An aspartate on a target helix, within reach of both antibody chains, was the most distinctive residue of this site. The target was the 16S rRNA (guanine(966)-N(2))-methyltransferase RsmD from Chloroflexota, possibly a single domain of it, and the binder was an antibody Fv. All structures and outcomes here were model predictions, and none was tested by experiment.

Target sequence: MGTQISGGKDRGRRLYSVSADIRPTSQKLRLAIFSILSFLPDSPRVLDLYAGSGTFGLEALSRGAAHADFVEVNARLCKIIHMNIKLLGYQDRAKVIKTKVERSFDTLLTEYEDNFGGHDGGYDLVFLDPPYKNNPWEEVLGNPVWDVLMKPSGVLIAEHSTEMVLKDYYNKLICRQNRNYGDSSITIFKLSAN

Starting design: VH: DVKLQESGGGLVQPGGSLKLSCAASGFTFSKFDMSWVRQTPEKRLEWVAYINSDGSTTYYPDTVKGRFTISRDNAKNTLYLQMNSLKEDTAMYYCARVLSRREPGFLFRVWGAGTTVTVSS VL: DIQMTQSPSSLSASLGGKVTITCKASQDIIKYLAWYQHKPGKGPRLLIHYATILRPGIPSRFSGSGSGRDYSFSISNLEPEDIATYYCLQFDSPSTFGGGTKLEIK

The predicted pose of the binder on its target:
Amino acid sequence: MGTQISGGKDRGRRLYSVSADIRPTSQKLRLAIFSILSFLPDSPRVLDLYAGSGTFGLEALSRGAAHADFVEVNARLCKIIHMNIKLLGYQDRAKVIKTKVERSFDTLLTEYEDNFGGHDGGYDLVFLDPPYKNNPWEEVLGNPVWDVLMKPSGVLIAEHSTEMVLKDYYNKLICRQNRNYGDSSITIFKLSAN
Amino acid sequence: DVKLQESGGGLVQPGGSLKLSCAASGFTFSKFDMSWVRQTPEKRLEWVAYINSDGSTTYYPDTVKGRFTISRDNAKNTLYLQMNSLKEDTAMYYCARVLSRREPGFLFRVWGAGTTVTVSS
Amino acid sequence: DIQMTQSPSSLSASLGGKVTITCKASQDIIKYLAWYQHKPGKGPRLLIHYATILRPGIPSRFSGSGSGRDYSFSISNLEPEDIATYYCLQFDSPSTFGGGTKLEIK
């Protein structure tokens, strides 16, 4: 489950994975997440936080993302993401950042500056699926960094347990939708208008 | 290594003019917004000018607006500050590389060592 | 303009000790706050930005916290190289600095 690309250029390709800590993702939830990609500008830039084996970011690349950054703290999972990047040939459009998400923001800002010079850039799509035990929502979603790291038209998608009620806002992130898919839900955030 | 080096400071009479320069190296200068920040004799820090990467947008606080002009030459990797009608402007002047928010808040991430301007009567 | 009230204006501490510096904003700045170290003859050095994010290469004995209007900066296990003046900066609106805190090691 989640070891095979479901759409785009690489549909049907099997990914390297680990058997442990892979949560099944419902078919409906996966379809909902990837339908959001169709509303983004062509060739979006994507950030995969708590990336695991990188399934989300790799799917986005298969579906036409221009670039994907993966943040993952576990060294073995980072190695798997690198193997999958190589398997699919995305070495020039992908980067793996081995660190805790909360400690990644300076690296992400440095890359933003290197690519865009400090303005007019950022991610079109941010995805996060943290381990439910950590409860990182206030620290990550409430971080003020998103008004730089996300494009104004960008979207942030949080996957969480249905029992977890996320707030209507975190700093400048405003909830636009919440969709339940059994025990798992997604909440979709956009940056507030000025 | 990212480096910013200011020059052009000195002693000037009240009402006089002075032009500061900042040589930038170790990064693609034309991609970055830049600023001048000063430290007064009372050890207060205050920004005095901002310019975006292509020079099309500038901002100044009211204390220097109309007297100071920030400019840049991207071919020479150099930032400038023209200071006119000098008065209570004695300070150490720093060149800074900016991470701009989409609003007029500026985060100064890299600084030079500064150049001293003394306005003496 | 957002005023930043930084306290204390100076302090002395022993090597190996801990110090805390505070900044209070005149309005909510929603964690758009940075901390700088400034030593004579050098430009200011960014230590912490977005209230809590430590720059690469800065020792973990430096930390920042706070939200809303109230922010704190701490140095633990003080070392001789920590002798400096420290400034906060808000960057939620046209940027303004706190008044500075001169740290001495006794």

Numbering ran sequentially along each chain, without an antibody scheme. The aspartate was target Asp106, and the starting design was the first incumbent.

Round 1 paired heavy-chain p.Ser100Asn in CDR-H3 with light-chain p.Tyr32Asp in CDR-L1. Ser100 had only grazed target Gly118, while Tyr32 had rested against and hydrogen-bonded to target Pro144 and Asp147. The variant was expected to be a far weaker binder, and it could not be placed reliably. Replacing a ring with a carboxylate beside target Asp147 may have been costly, though neither edit was tried alone.

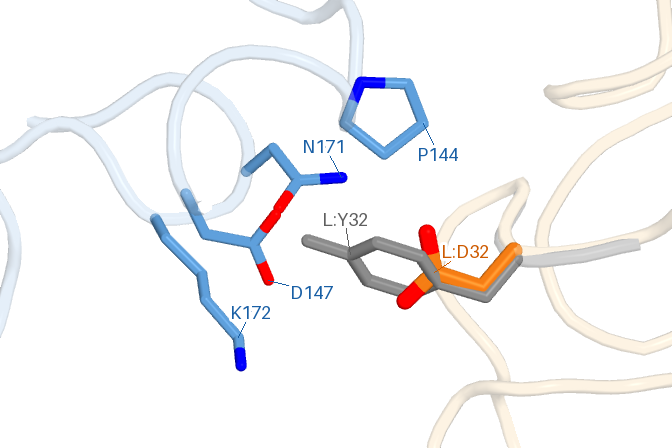
Light-chain p.Tyr32Asp, overlaid on the earlier pose near target Pro144 and Asp147, with the old side chain gray, the new one orange and target residues blue. Throughout, dashed lines are the polar contacts of just the one model drawn; the discussion ignores those that don't recur across predictions.

Round 2 combined heavy-chain p.Arg102Trp in CDR-H3 with light-chain p.Pro56Trp in CDR-L2. Arg102 had hydrogen-bonded to the backbone of target Gly121, Asp147 and Met150, and Pro56 had leaned on target Asp106. A much weaker binder was expected, and its placement was uncertain. Tryptophan probably could not reproduce arginine's spread of hydrogen bonds, but either bulky ring might have interfered.

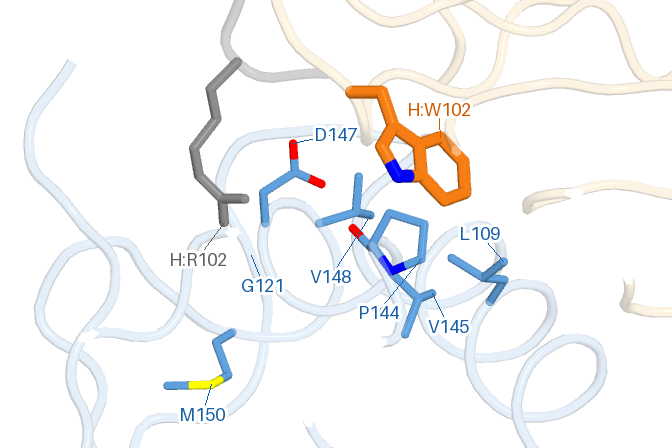
Heavy-chain p.Arg102Trp, overlaid on the earlier pose near target Gly121, Asp147 and Met150.

Round 3 made heavy-chain p.Arg102Gln alone, at the arginine that had also touched target Val148 and Pro152. This design was expected to be a weaker binder, with no dependable binding geometry. Glutamine is polar but shorter and neutral, suggesting that arginine's reach or charge mattered.

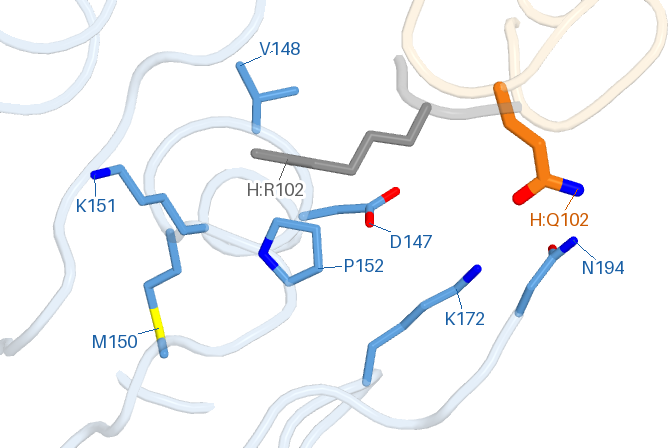
Heavy-chain p.Arg102Gln with target Asp147, Val148, Met150 and Pro152.

In round 4, heavy-chain p.Leu99Arg replaced a CDR-H3 leucine that had nestled against target Tyr112 and Glu113. The expectation was a far weaker binder, again without a trustworthy arrangement. Despite the nearby glutamate, this spot probably suited a compact nonpolar side chain better than a long charged one.

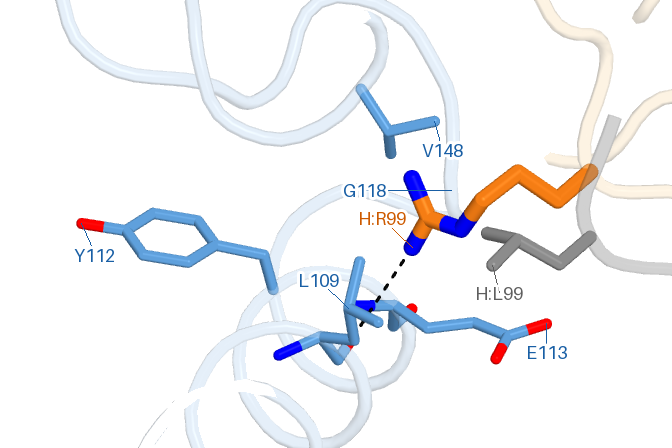
Heavy-chain p.Leu99Arg with target Leu109, Tyr112, Glu113 and Val148.

Round 5 tried light-chain p.Tyr50Val in CDR-L2, where the ring had covered target Leu109, Pro144 and Val145. Valine was expected to make a much weaker binder, and the complex could not be modelled with confidence. Although hydrophobic, it was presumably too small to span that patch.

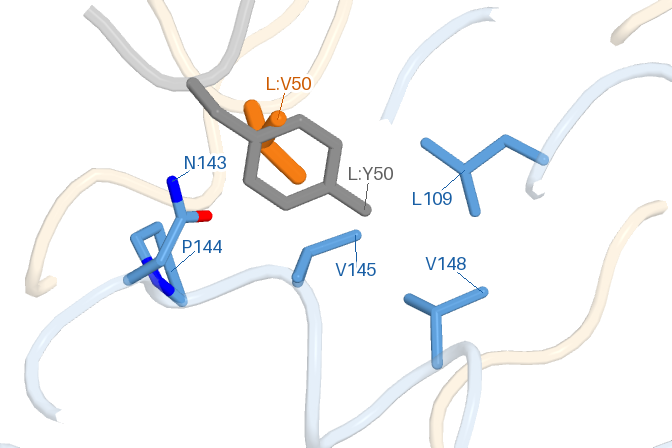
Light-chain p.Tyr50Val with target Leu109, Pro144 and Val145.

Round 6 joined heavy-chain p.Gly105Arg in CDR-H3 to light-chain p.His49Trp in the framework. Gly105 had made no lasting contact, and His49 had hydrogen-bonded to target Asp106. The pair was expected to give a far stronger binder and became the incumbent.

Arg105 formed a salt bridge with target Asp147, despite lying near the positive target Lys172. Trp49 kept the hydrogen bond and also lay against target Leu109, Val145 and Val148. Heavy-chain Arg101 gave up its own bridge to Asp147, and both it and heavy-chain Leu99 gained contact with target Val148. Either the new charge pair or the added nonpolar contact could have driven the gain.

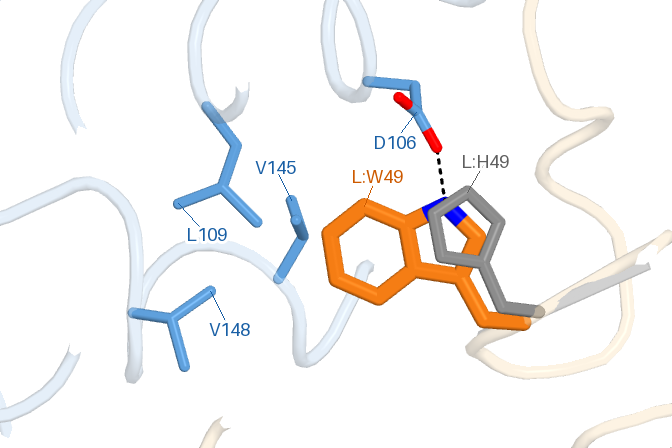
Light-chain p.His49Trp with target Asp106, Leu109, Val145 and Val148.

Round 7 made light-chain p.Pro56Asn, at the proline that had sat against target Asp106. It was expected to be a stronger binder and was carried forward. Asn56 kept that contact, hydrogen-bonded to Asp106 through its backbone and added a hydrogen bond to target Thr107. Proline lacks a backbone NH, so supplying one beside a carboxylate plausibly helped. Elsewhere, heavy-chain Thr28 and Lys31 reached target Asp114, while light-chain Arg55 lost its salt bridge to Asp106.

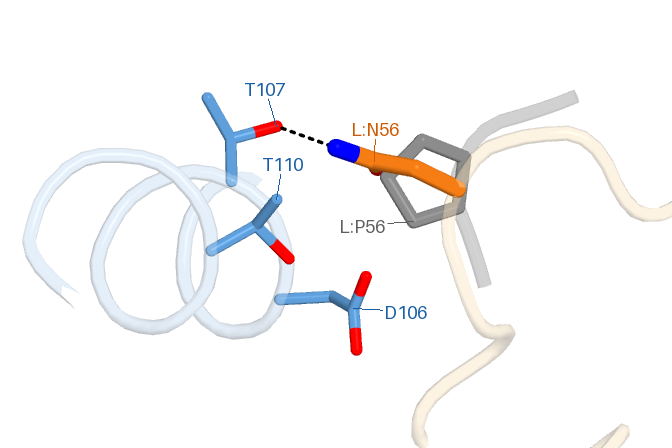
Light-chain p.Pro56Asn with target Asp106, Thr107 and Thr110.

Round 8 brought heavy-chain p.Lys31Arg and p.Asp33Glu into CDR-H1. Lys31 had touched target Asp114 and shared a backbone hydrogen bond with target Gly118, while Asp33 had skimmed Gly118 and target His119. Though both charges were preserved, the result was expected to be a far weaker binder. Arg31 turned to target Asn115, Glu33 found no steady partner, and heavy-chain Arg109 lost its bridge to target Asp106. The longer side chains may have unsettled the fit.

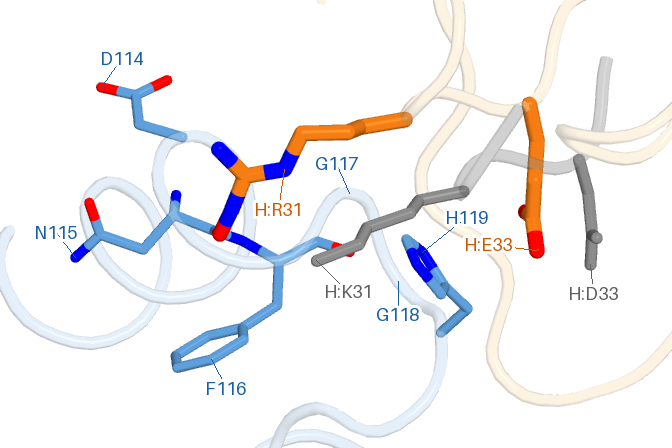
Heavy-chain p.Lys31Arg and p.Asp33Glu with target Asp114, Asn115, Gly118 and His119.

Round 9 paired heavy-chain p.Phe32Leu in CDR-H1 with heavy-chain p.Tyr50Phe in CDR-H2. Phe32 had lain across target Glu113, Asp114 and Gly117, and Tyr50 had brushed target His119. A much weaker binder was expected. Leu32 retained only Gly117, and Phe50 had no persistent contact. The lost ring at position 32 was a plausible cause, but its effect was not isolated.

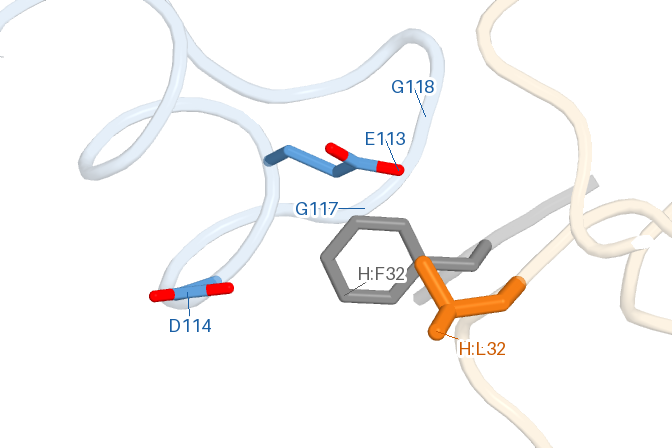
Heavy-chain p.Phe32Leu with target Glu113, Asp114 and Gly117.

Round 10 combined heavy-chain p.Phe27Asn in CDR-H1 with light-chain p.Leu54Phe in CDR-L2. Phe27 had no regular target partner, and Leu54 had only marginal contact with target Asp106. This variant was expected to be a far weaker binder. Neither position gained a partner, and direct contacts did not explain the drop. These residues may have supported their loops from within.

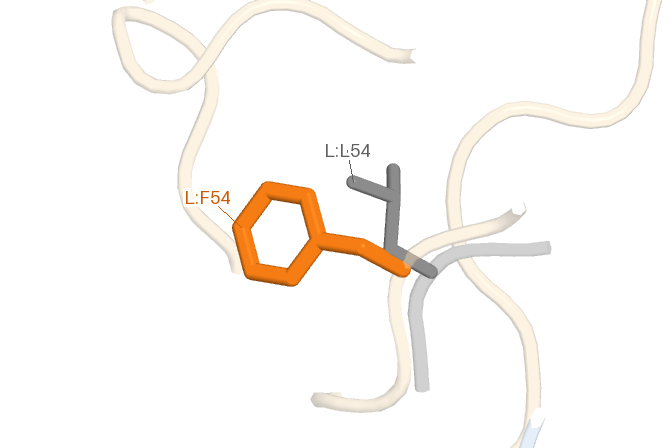
Light-chain p.Leu54Phe, with no target residue close enough to be drawn.

Round 11 introduced heavy-chain p.Ser100Leu and light-chain p.Asn56Leu. Ser100 had lightly touched target Gly118 and His119, while Asn56 had hydrogen-bonded to target Asp106 and Thr107. Together the leucines were expected to yield a much weaker binder. The pose shifted, Leu100 stayed peripheral, and Leu56 kept only the backbone bond to Asp106. Losing the bond to Thr107 may have contributed, though the heavy-chain edit could also have been responsible.

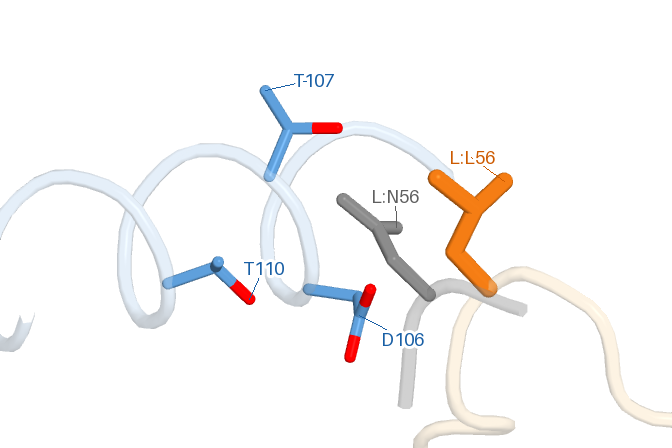
Light-chain p.Asn56Leu with target Asp106, Thr107 and Thr110.

Round 12 made light-chain p.Trp49His, restoring the original residue, and light-chain p.Arg55Lys in CDR-L2. Trp49 had hydrogen-bonded to target Asp106 and touched target Leu109, Val145 and Val148, while Arg55 had rested on Asp106 without a salt bridge. The design was expected to be a stronger binder and became the incumbent.

His49 kept its hold on Asp106, and Lys55 formed a salt bridge to it. Heavy-chain Leu99 regained target Tyr112 and Glu113, and heavy-chain Arg101 hydrogen-bonded to Tyr112. The charge pair or the resettled CDR-H3 may have helped, and the tryptophan appeared dispensable, at least alongside Lys55. Heavy-chain Thr28 and Lys31 lost target Asp114, as they had in rounds 9 to 11, so that loss alone was unlikely to explain those results.

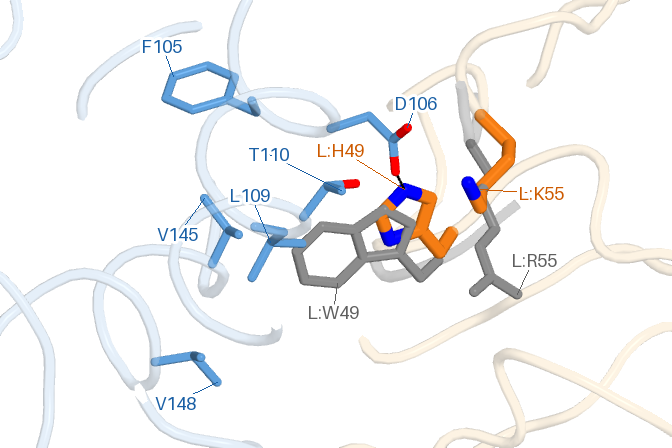
Light-chain p.Trp49His and p.Arg55Lys with target Asp106, Leu109, Val145 and Val148.

Round 13 tried heavy-chain p.Arg109Tyr in CDR-H3. The arginine had formed salt bridges with target Asp106 and Glu113 and a hydrogen bond with target Thr110. Tyrosine was expected to make a far weaker binder. It touched and hydrogen-bonded to Glu113 alone, and a neutral ring presumably could not replace a positive charge between acidic residues.

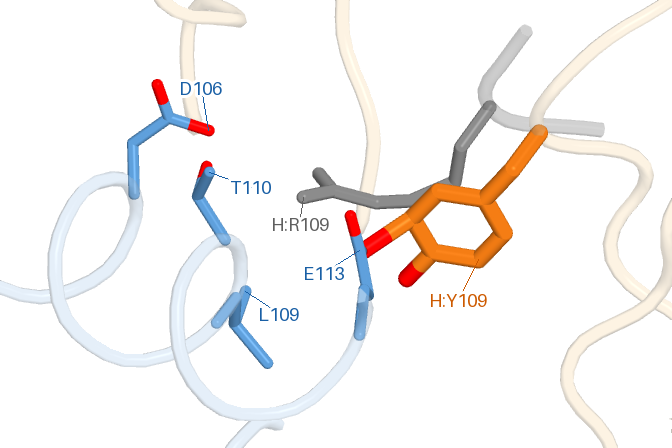
Heavy-chain p.Arg109Tyr with target Asp106, Thr110 and Glu113.

In round 14, light-chain p.Ile53Glu changed a CDR-L2 residue that had fitted against target Phe105, Asp106 and Val145. The expectation was a much weaker binder. Glu53 still touched Phe105 and hydrogen-bonded to target Asn143, but lost the other contacts. A carboxylate was probably ill suited to a largely nonpolar patch beside an aspartate.

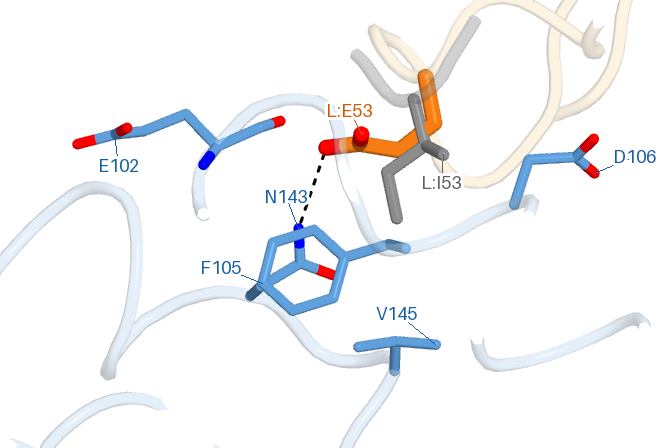
Light-chain p.Ile53Glu with target Phe105, Asp106, Asn143 and Val145.

Round 15 paired heavy-chain p.Asp33Tyr with light-chain p.Ile53Arg. Asp33 had hydrogen-bonded to target His119, and Ile53 had held the same patch around target Phe105. This variant was expected to be a far weaker binder and had no reliable placement. The result fitted a preference for a nonpolar residue at light-chain 53, although the tyrosine could equally have been the cause.

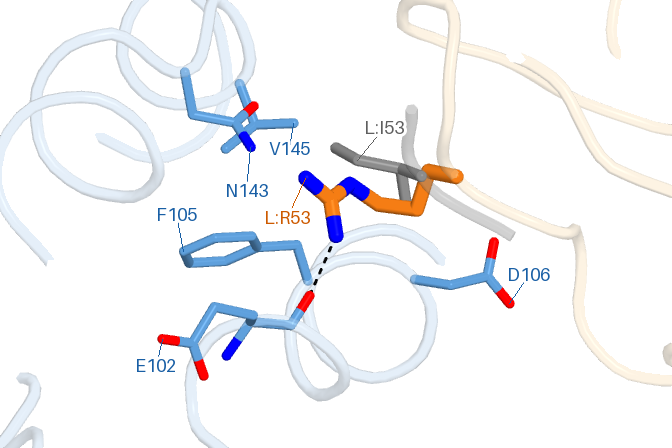
Light-chain p.Ile53Arg with target Phe105, Asp106 and Val145.

The round 12 design was the best overall, expected to be a far stronger binder than the start, with a confidently modelled interface. It retained heavy-chain p.Gly105Arg and light-chain p.Arg55Lys and p.Pro56Asn.

Final design: VH: DVKLQESGGGLVQPGGSLKLSCAASGFTFSKFDMSWVRQTPEKRLEWVAYINSDGSTTYYPDTVKGRFTISRDNAKNTLYLQMNSLKEDTAMYYCARVLSRREPRFLFRVWGAGTTVTVSS VL: DIQMTQSPSSLSASLGGKVTITCKASQDIIKYLAWYQHKPGKGPRLLIHYATILKNGIPSRFSGSGSGRDYSFSISNLEPEDIATYYCLQFDSPSTFGGGTKLEIK

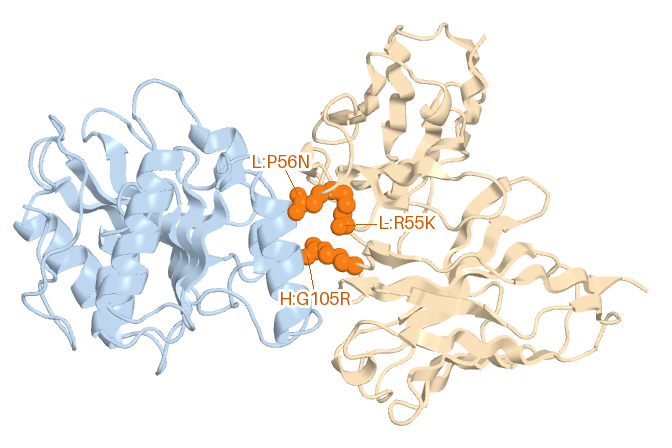
The whole final complex, with the target pale blue, the binder pale orange and side chains that differ from the start as orange spheres.

The predictions favored positive charges and hydrogen-bond donors facing the target's acidic residues. Target Asp106 was held by light-chain His49, Lys55 and Asn56, the last also reaching target Thr107. Heavy-chain Arg109 spanned target Asp106 and Glu113, and heavy-chain Arg97 also paired with Glu113. Target Asp147 was met by heavy-chain Arg102 and Arg105 and by light-chain Tyr32, while heavy-chain Arg101 had taken over the backbone bonds to target Gly121 and Met150.

Between those charges, the predictions favored well-fitted nonpolar contact: heavy-chain Leu99 against target Tyr112 and Val148, an aromatic ring at light-chain 50 over target Leu109, Pro144 and Val145, and light-chain Ile53 against target Phe105. They argued against placing a charge at heavy-chain 99 or light-chain 53, shrinking light-chain Tyr50, or neutralizing heavy-chain Arg102 or Arg109. On the less certain evidence of paired edits, they also favored leaving CDR-H1 and light-chain Tyr32 as they were.